User: The target is a 4Fe-4S dicluster domain-containing protein from a Bacillota bacterium.

Target sequence: MIKLQVKPDRCTGCRSCEVACSLVHSGGCLPKEGRLWIEPKENATAFKPHICRQCRRPRCAAACPSGALVPLPEGGARLDPEKCSGCGCCVEACPFGYLRLSSLTNTPLICDLCSDRPGGPACAETCGEKAVVVKEV

Starting nanobody: QVQLVESGGGLVQPGGSLRLSCAASGSSFTYDLMGWYRQAPGEQRESVASMDEDGWPRYADSVKGRFTISRDNAKNTVALQMNSLKPEDTAVYYCHADYYDDYYDELYWGQGTQVTVSS

In silico complex, binder last:
């Protein structure tokens, strides 16, 4: 089982992870459709990749009225887009604020650790500074 | 046995300032998130500000620019500097601390401290 570890002290703010994530999941170079983003500190002296924590009891799934976000035993949640109404309850429920709705599909942009990708998480693969790394758990 | 103890609430005139403080005891680990919620009578509890373990803050739009959150991980404390206070900021303010590990999510709350802004 894997999770992503974020090391903000290594992040340069290059945003390659945003592009890579959007290419994998949206089919285009659309950084705002990525399932993560780079957050600068107030004066842009430091940066942090904001990536879903894969919570053991995901509050986003608990808040979903239609059951479209299904919690996983290993942590995190997976979206069934056929059930999603686009209500945004999951976005409000995330205590970190790491979830947003796609402007293209009106469904939550939730990280799945690239579970269908043979090479694993594209964000970690593209990060040359190793600010995002795969962690075995 | 984790306990959160708030302090710094009180009565203040509009335009005034208060500083809330909260200390978490009963554990030696660093919380993933510490911050403040508030609840006015008849209203739902709402998030005010929070800060993750790396020092990235998050603010409600209604307080952005007026409130500043700060955090000391070594002391497990979080503080909220509240400036330019308005009557609509009147509420009970609750400290919260969240701990997430690979197996458990734990959410802790303080007992609350009253903030009243009135002329």
């Amino acid at each position: 089982m894997i999770k992503l570890q974020v090391k903000p002290d290594r992040c340069t703010g290059c945003r390659s992870c945003e592009v890579a994530c959007s290419l994998v999941h949206s089919g285009g170079c659309l950084p705002k459709e990525g399932r993560l983003w780079i957050e600068p500190k107030e004066n842009a002296t430091a940066f942090k990749p904001h990536i879903c924590r894969q919570c053991r009891r995901p509050r986003c799934a608990a808040a979903c009225p239609s059951g479209a976000l299904v919690p996983l035993p290993e942590g995190g949640a997976r979206l069934d887009p056929e059930k999603c109404s686009g209500c945004g309850c999951c976005v409000e429920a995330c205590p970190f604020g790491y979830l947003r709705l796609s402007s293209l599909t009106n469904t939550p942009l939730i990280c799945d650790l690239c579970s269908d990708r043979p090479g694993g998480p594209a964000c970690a693969e593209t990060c040359g500074e190793k600010a995002v790394v795969v962690k075995e758990v | 046995q984790v306990q959160l103890v708030e302090s710094g609430g009180g009565l203040v005139q509009p335009g005034g300032s208060l500083r809330l403080s909260c200390a978490a005891s009963g554990s030696s680990f660093t919380y993933d998130l510490m911050g403040w919620y508030r609840q006015a009578p008849g209203e739902q509890r709402e998030s005010v500000a929070s800060m993750d373990e790396d020092g990235w803050p998050r603010y409600a739009d209604s307080v952005k620019g007026r409130f500043t959150i700060s955090r000391d991980n070594a002391k497990n404390t979080v503080a909220l500097q509240m400036n330019s206070l308005k009557p609509e900021d009147t509420a009970v303010y609750y400290c919260h601390a969240d701990y997430y590990d690979d197996y458990y999510d734990e959410l802790y709350w303080g007992q609350g401290t009253q903030v009243t802004v009135s002329s």

Reply: Every structure and every gain, loss or unchanged result discussed here is computed rather than measured.

User: With the starting nanobody as the reference, what do G55S, Y100E and L107V do together?

Reply: The prediction is essentially unchanged, so the reference stays. In CDR3, E100 trades tyrosine's contacts with target F96 and R59 for a salt bridge to target R56. Binder S55 keeps its backbone hydrogen bond to target K41, and V107, like leucine, only grazes target R59. The exchanges may cancel out.

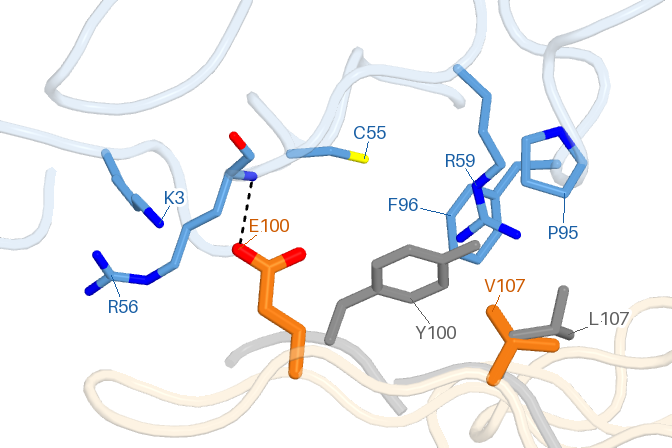
Y100E and L107V near target R56, R59 and F96, with old side chains gray, new ones orange and target residues blue. Each close-up shows one of several predicted models, with close polar atoms joined by dashes; the discussion ignores those that don't recur across predictions.

User: What about D54K?

Reply: It brings a large predicted loss. In CDR2, D54 rests against target P8 and forms a salt bridge with target K48, whereas the variant cannot be placed reliably. Lysine probably turns that attraction into repulsion.

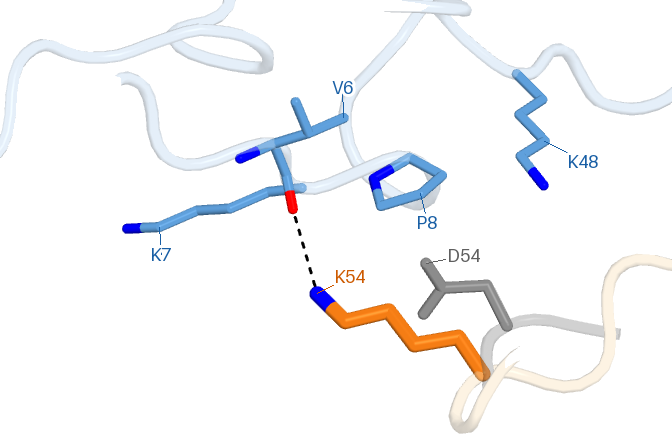
D54K beside target P8 and K48.

User: How does W56Y fare?

Reply: It is predicted to be about level with the reference and is not kept. Binder W56 lies against target P8, E39, K41, A46, F47 and K48, hydrogen-bonding to the E39 backbone. Tyrosine covers part of this patch, reaches target H50 and bonds to the K48 backbone instead, suggesting that another aromatic ring can serve.

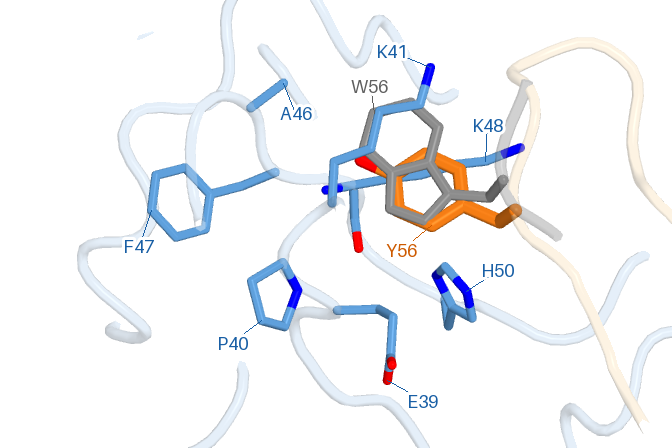
W56Y among target E39, K41, K48 and H50.

User: And D105F?

Reply: The modelled interface deteriorates sharply. In CDR3, D105 hydrogen-bonds to the backbone of target R56 and R57. Phenylalanine's side chain cannot make such bonds and merely brushes target R59, which may explain the loss. Binder D54 and W56 also lose some contacts.

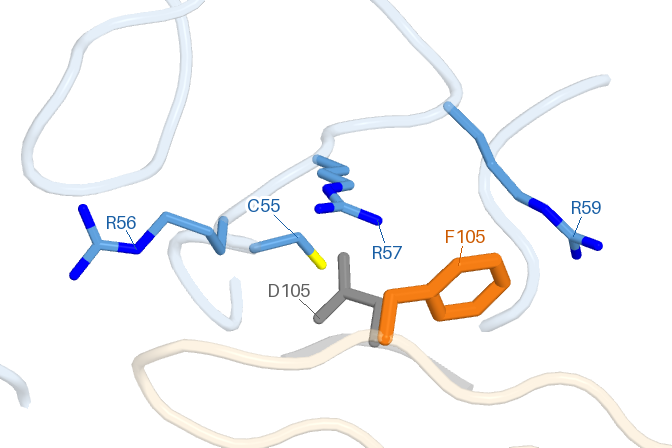
D105F near target R56, R57 and R59.

User: What happens with R58V?

Reply: This mutation is expected to reduce affinity. In CDR2, R58 lies against target G97, while valine only skims target P95 and F96. It is probably too short to fill the gap.

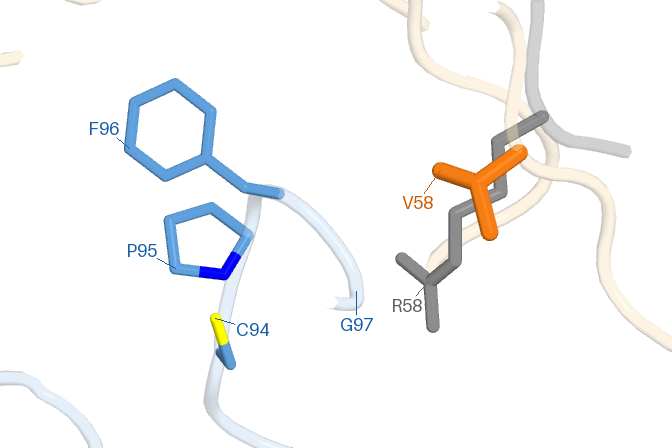
R58V beside target P95, F96 and G97.

User: What does L107I do?

Reply: It gives a predicted gain and becomes the reference. Isoleucine settles against target R59, which leucine scarcely reaches, so its branching may fit better. That arginine switches its salt bridge from binder D98 to D105, and binder R58 gains a hydrogen bond to the backbone of target C94.

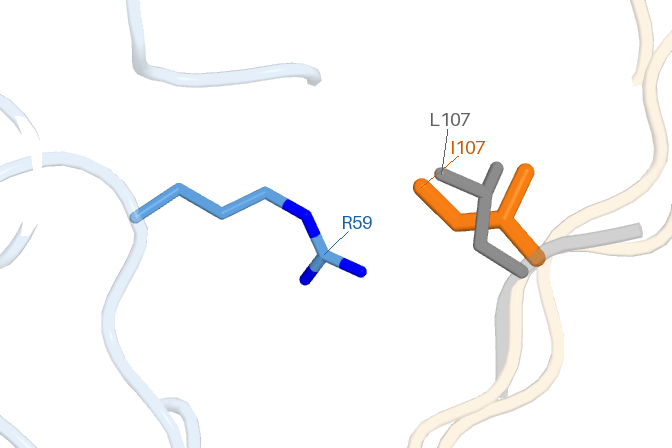
L107I next to target R59.

User: How about D32S, Y100Q and I107E together?

Reply: The modelled interface improves, and all three mutations enter the reference. In CDR1, S32 replaces a salt bridge to target R53 with a hydrogen bond. Binder Q100 also bonds to R53, and both positions stay against target F96. Binder E107 gives up isoleucine's packing, while binder D98 and D102 gain salt bridges to target R59 and K135, respectively. No single mutation can take the credit.

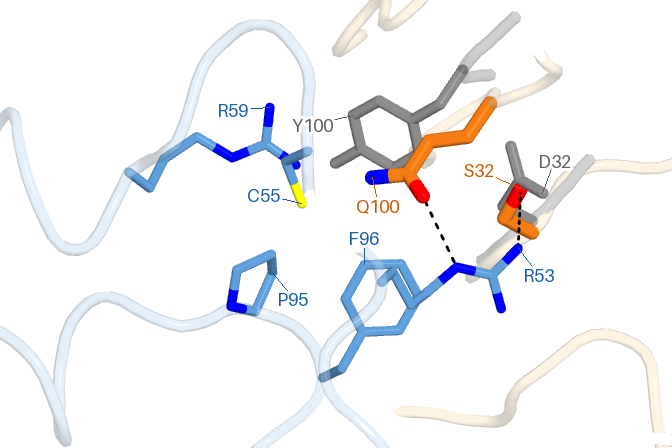
Y100Q and D32S around target R53 and F96.

User: What is the effect of D52N?

Reply: It is expected to reduce affinity greatly. Binder D52 forms a salt bridge with target K48 and a hydrogen bond with target Y98, but the variant has no dependable modelled arrangement. Asparagine is nearly the same size, which points to the missing charge.

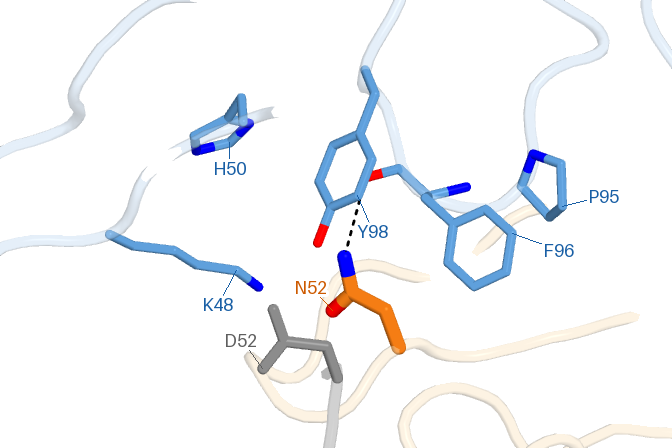
D52N near target K48 and Y98.

User: And W56V?

Reply: A large predicted loss follows. Valine makes only glancing contact with target E39, K48 and H50, and binder Q100 loses its bond to target R53. Unlike tyrosine, valine seems too small to cover tryptophan's patch.

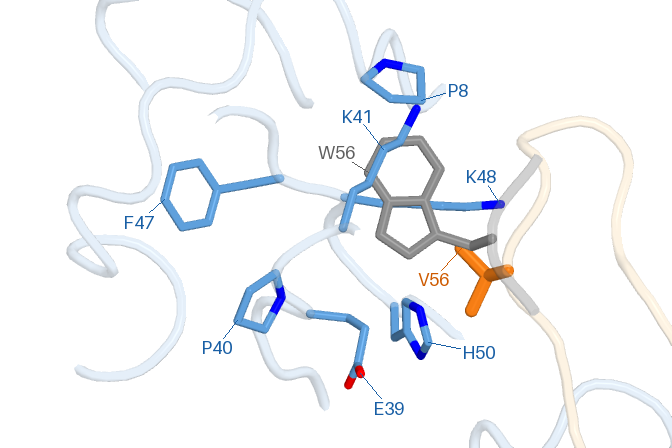
W56V facing target E39, K48 and H50.

User: What comes of S50A, G55A and Y103R?

Reply: There is no appreciable predicted change, and the reference stands. Binder A50 remains at the fringe of target P95, and A55 gains a backbone hydrogen bond to target K41. Binder position 103 bonds to target R56 through its own backbone, which may make the side chain less important.

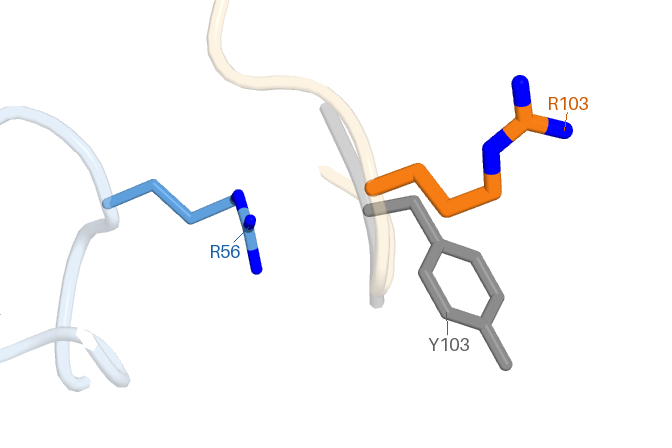
Y103R beside target R56.

User: How does W56Q compare?

Reply: The modelled interface deteriorates severely. Tryptophan's broad packing and its bond to the target E39 backbone give way to an uncertain placement of the binder. Glutamine can form hydrogen bonds, so the missing aromatic face is the likelier problem.

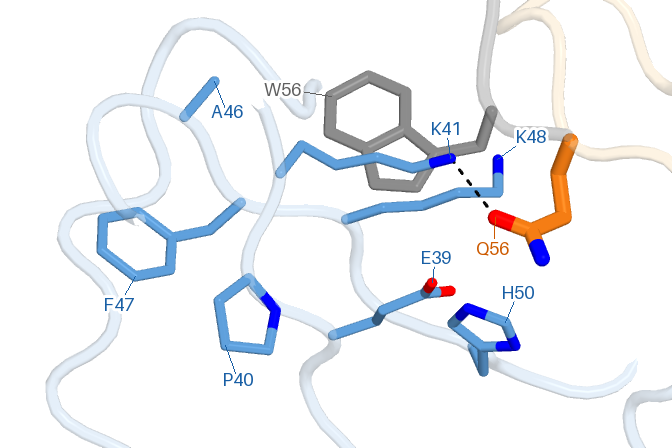
W56Q among target E39, K41, F47 and K48.

User: What about D54G?

Reply: The result is a predicted loss. Glycine has no side chain to meet target P8 or pair with target K48, and it makes no lasting contact. Binder S32, D52 and W56 also lose hydrogen bonds, perhaps because the loop is held less firmly.

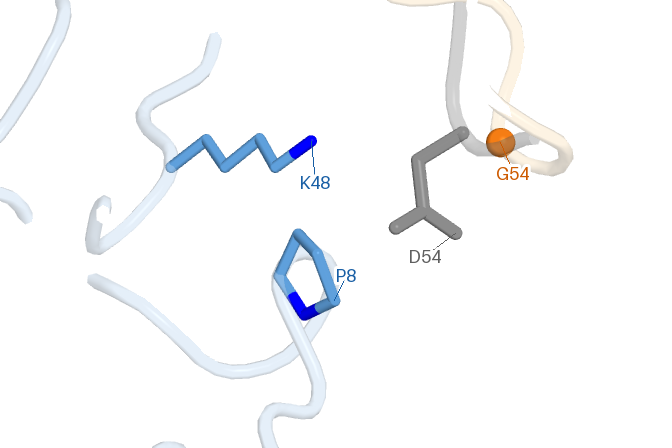
D54G next to target P8 and K48.

User: And D52S?

Reply: Affinity is expected to fall steeply. Serine still hydrogen-bonds to target K48, but the salt bridge and the bond to target Y98 disappear, and binder S32 and W56 lose contacts. As with asparagine, a neutral polar group appears insufficient.

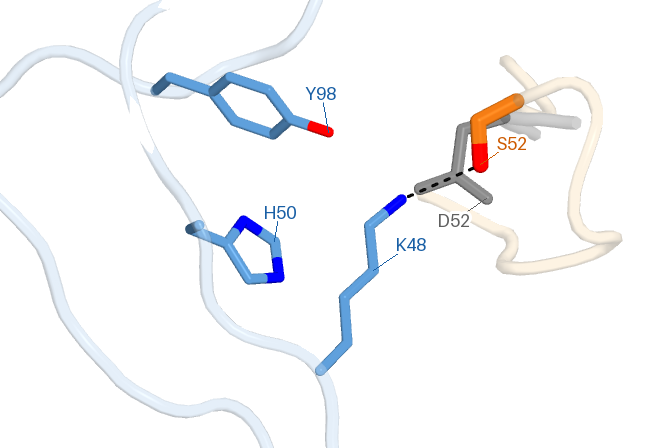
D52S near target K48, H50 and Y98.

User: What do S50E, D102T and D105N do?

Reply: Together they cause a large predicted loss. Binder T102 gives up the salt bridge to target K135 and the packing against V137. Binder N105 loses the hydrogen bonds to target R56 and R57 and the salt bridge to R59, while binder E50 stays marginal to target P95. Removing CDR3 acids from a basic surface is a plausible cause, though the effects cannot be separated.

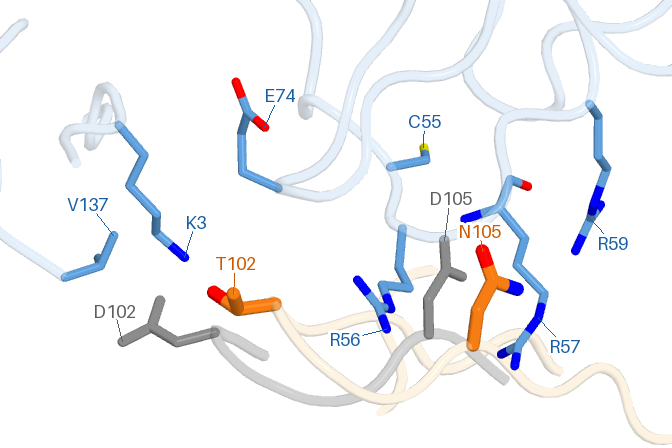
D105N and D102T with target R56, R57, R59 and V137.

User: How does D98V fare?

Reply: It is expected to enhance affinity and joins the reference. Binder D98 forms a salt bridge with target R59, whereas valine hardly meets target R59 or F96. These contacts do not explain the gain.

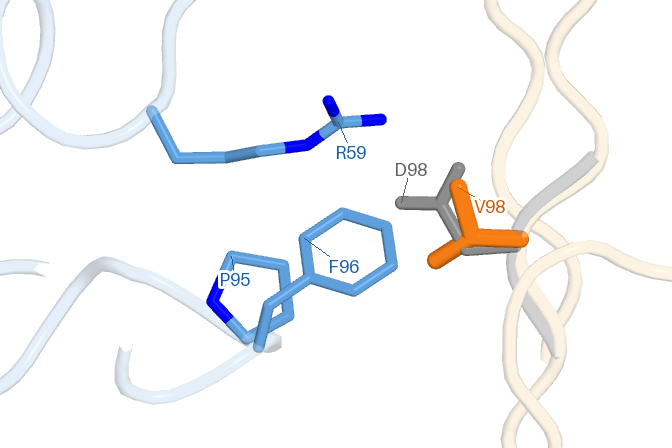
D98V near target R59 and F96.

User: What about L33F, D52F and G55S?

Reply: The modelled interface deteriorates greatly, and the variant is set aside. In the reference, binder L33 rests on target P95 and F96, binder D52 pairs with target K48, and binder G55 grazes target K41. The variant has no trustworthy placement. Losing the D52 charge could suffice, judging by D52N and D52S, but the other mutations may contribute.

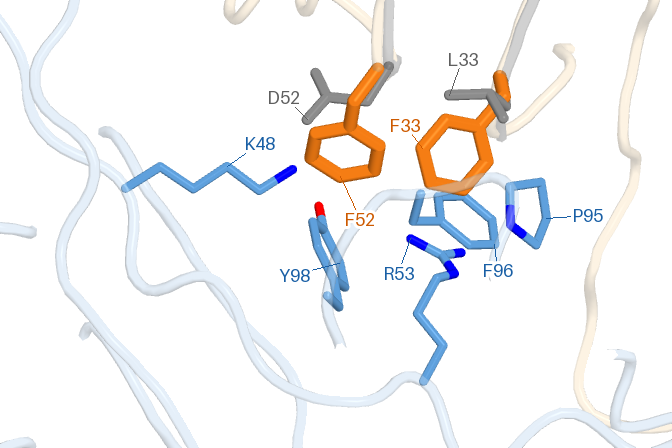
D52F and L33F, laid onto the earlier design's pose, near target K48, P95 and F96.

User: Which design is best overall, and what does this target want from a binder?

Reply: The best carries D32S, D98V, Y100Q and L107E, the last by way of isoleucine. It shows a large predicted gain over the start, with a confidently modelled interface.

Final sequence: QVQLVESGGGLVQPGGSLRLSCAASGSSFTYSLMGWYRQAPGEQRESVASMDEDGWPRYADSVKGRFTISRDNAKNTVALQMNSLKPEDTAVYYCHAVYQDDYYDEEYWGQGTQVTVSS

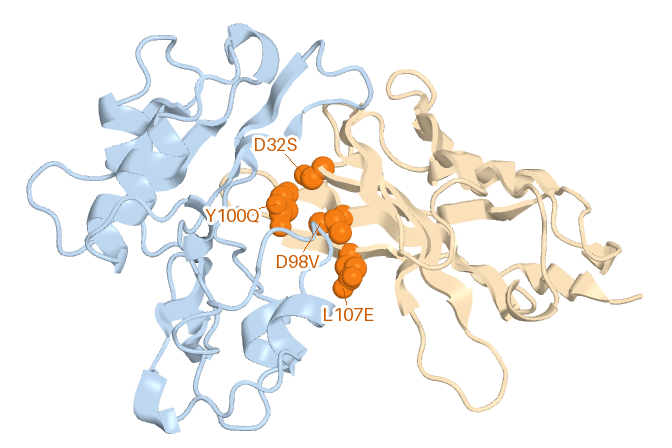
The final complex, with the target pale blue, the binder pale orange and side chains that differ from the start as orange spheres.

The predictions favor acids facing the target's basic residues, together with a broad aromatic contact. The clearest evidence is in the binder's CDR2: aspartates at 52 and 54 for target K48, tryptophan or tyrosine at 56 for the adjoining patch, and the long R58 reaching target G97.

In CDR3, they favor D105 against the backbone of target R56 and R57. Binder D102, E106 and E107 pair with target K135, R57 and R59, respectively. Polar S32 and Q100 on the binder meet target R53, and its hydrophobic L33 covers target P95 and F96, although no variant isolates these supporting residues.

The predictions argue against removing the binder's charge at 52 or 54, replacing the ring at 56 with a small or flexible side chain, shortening 58 to valine, or putting a bulky hydrophobic group at 105. Not every salt bridge needs preserving, however: at binder position 98, they favor valine over aspartate.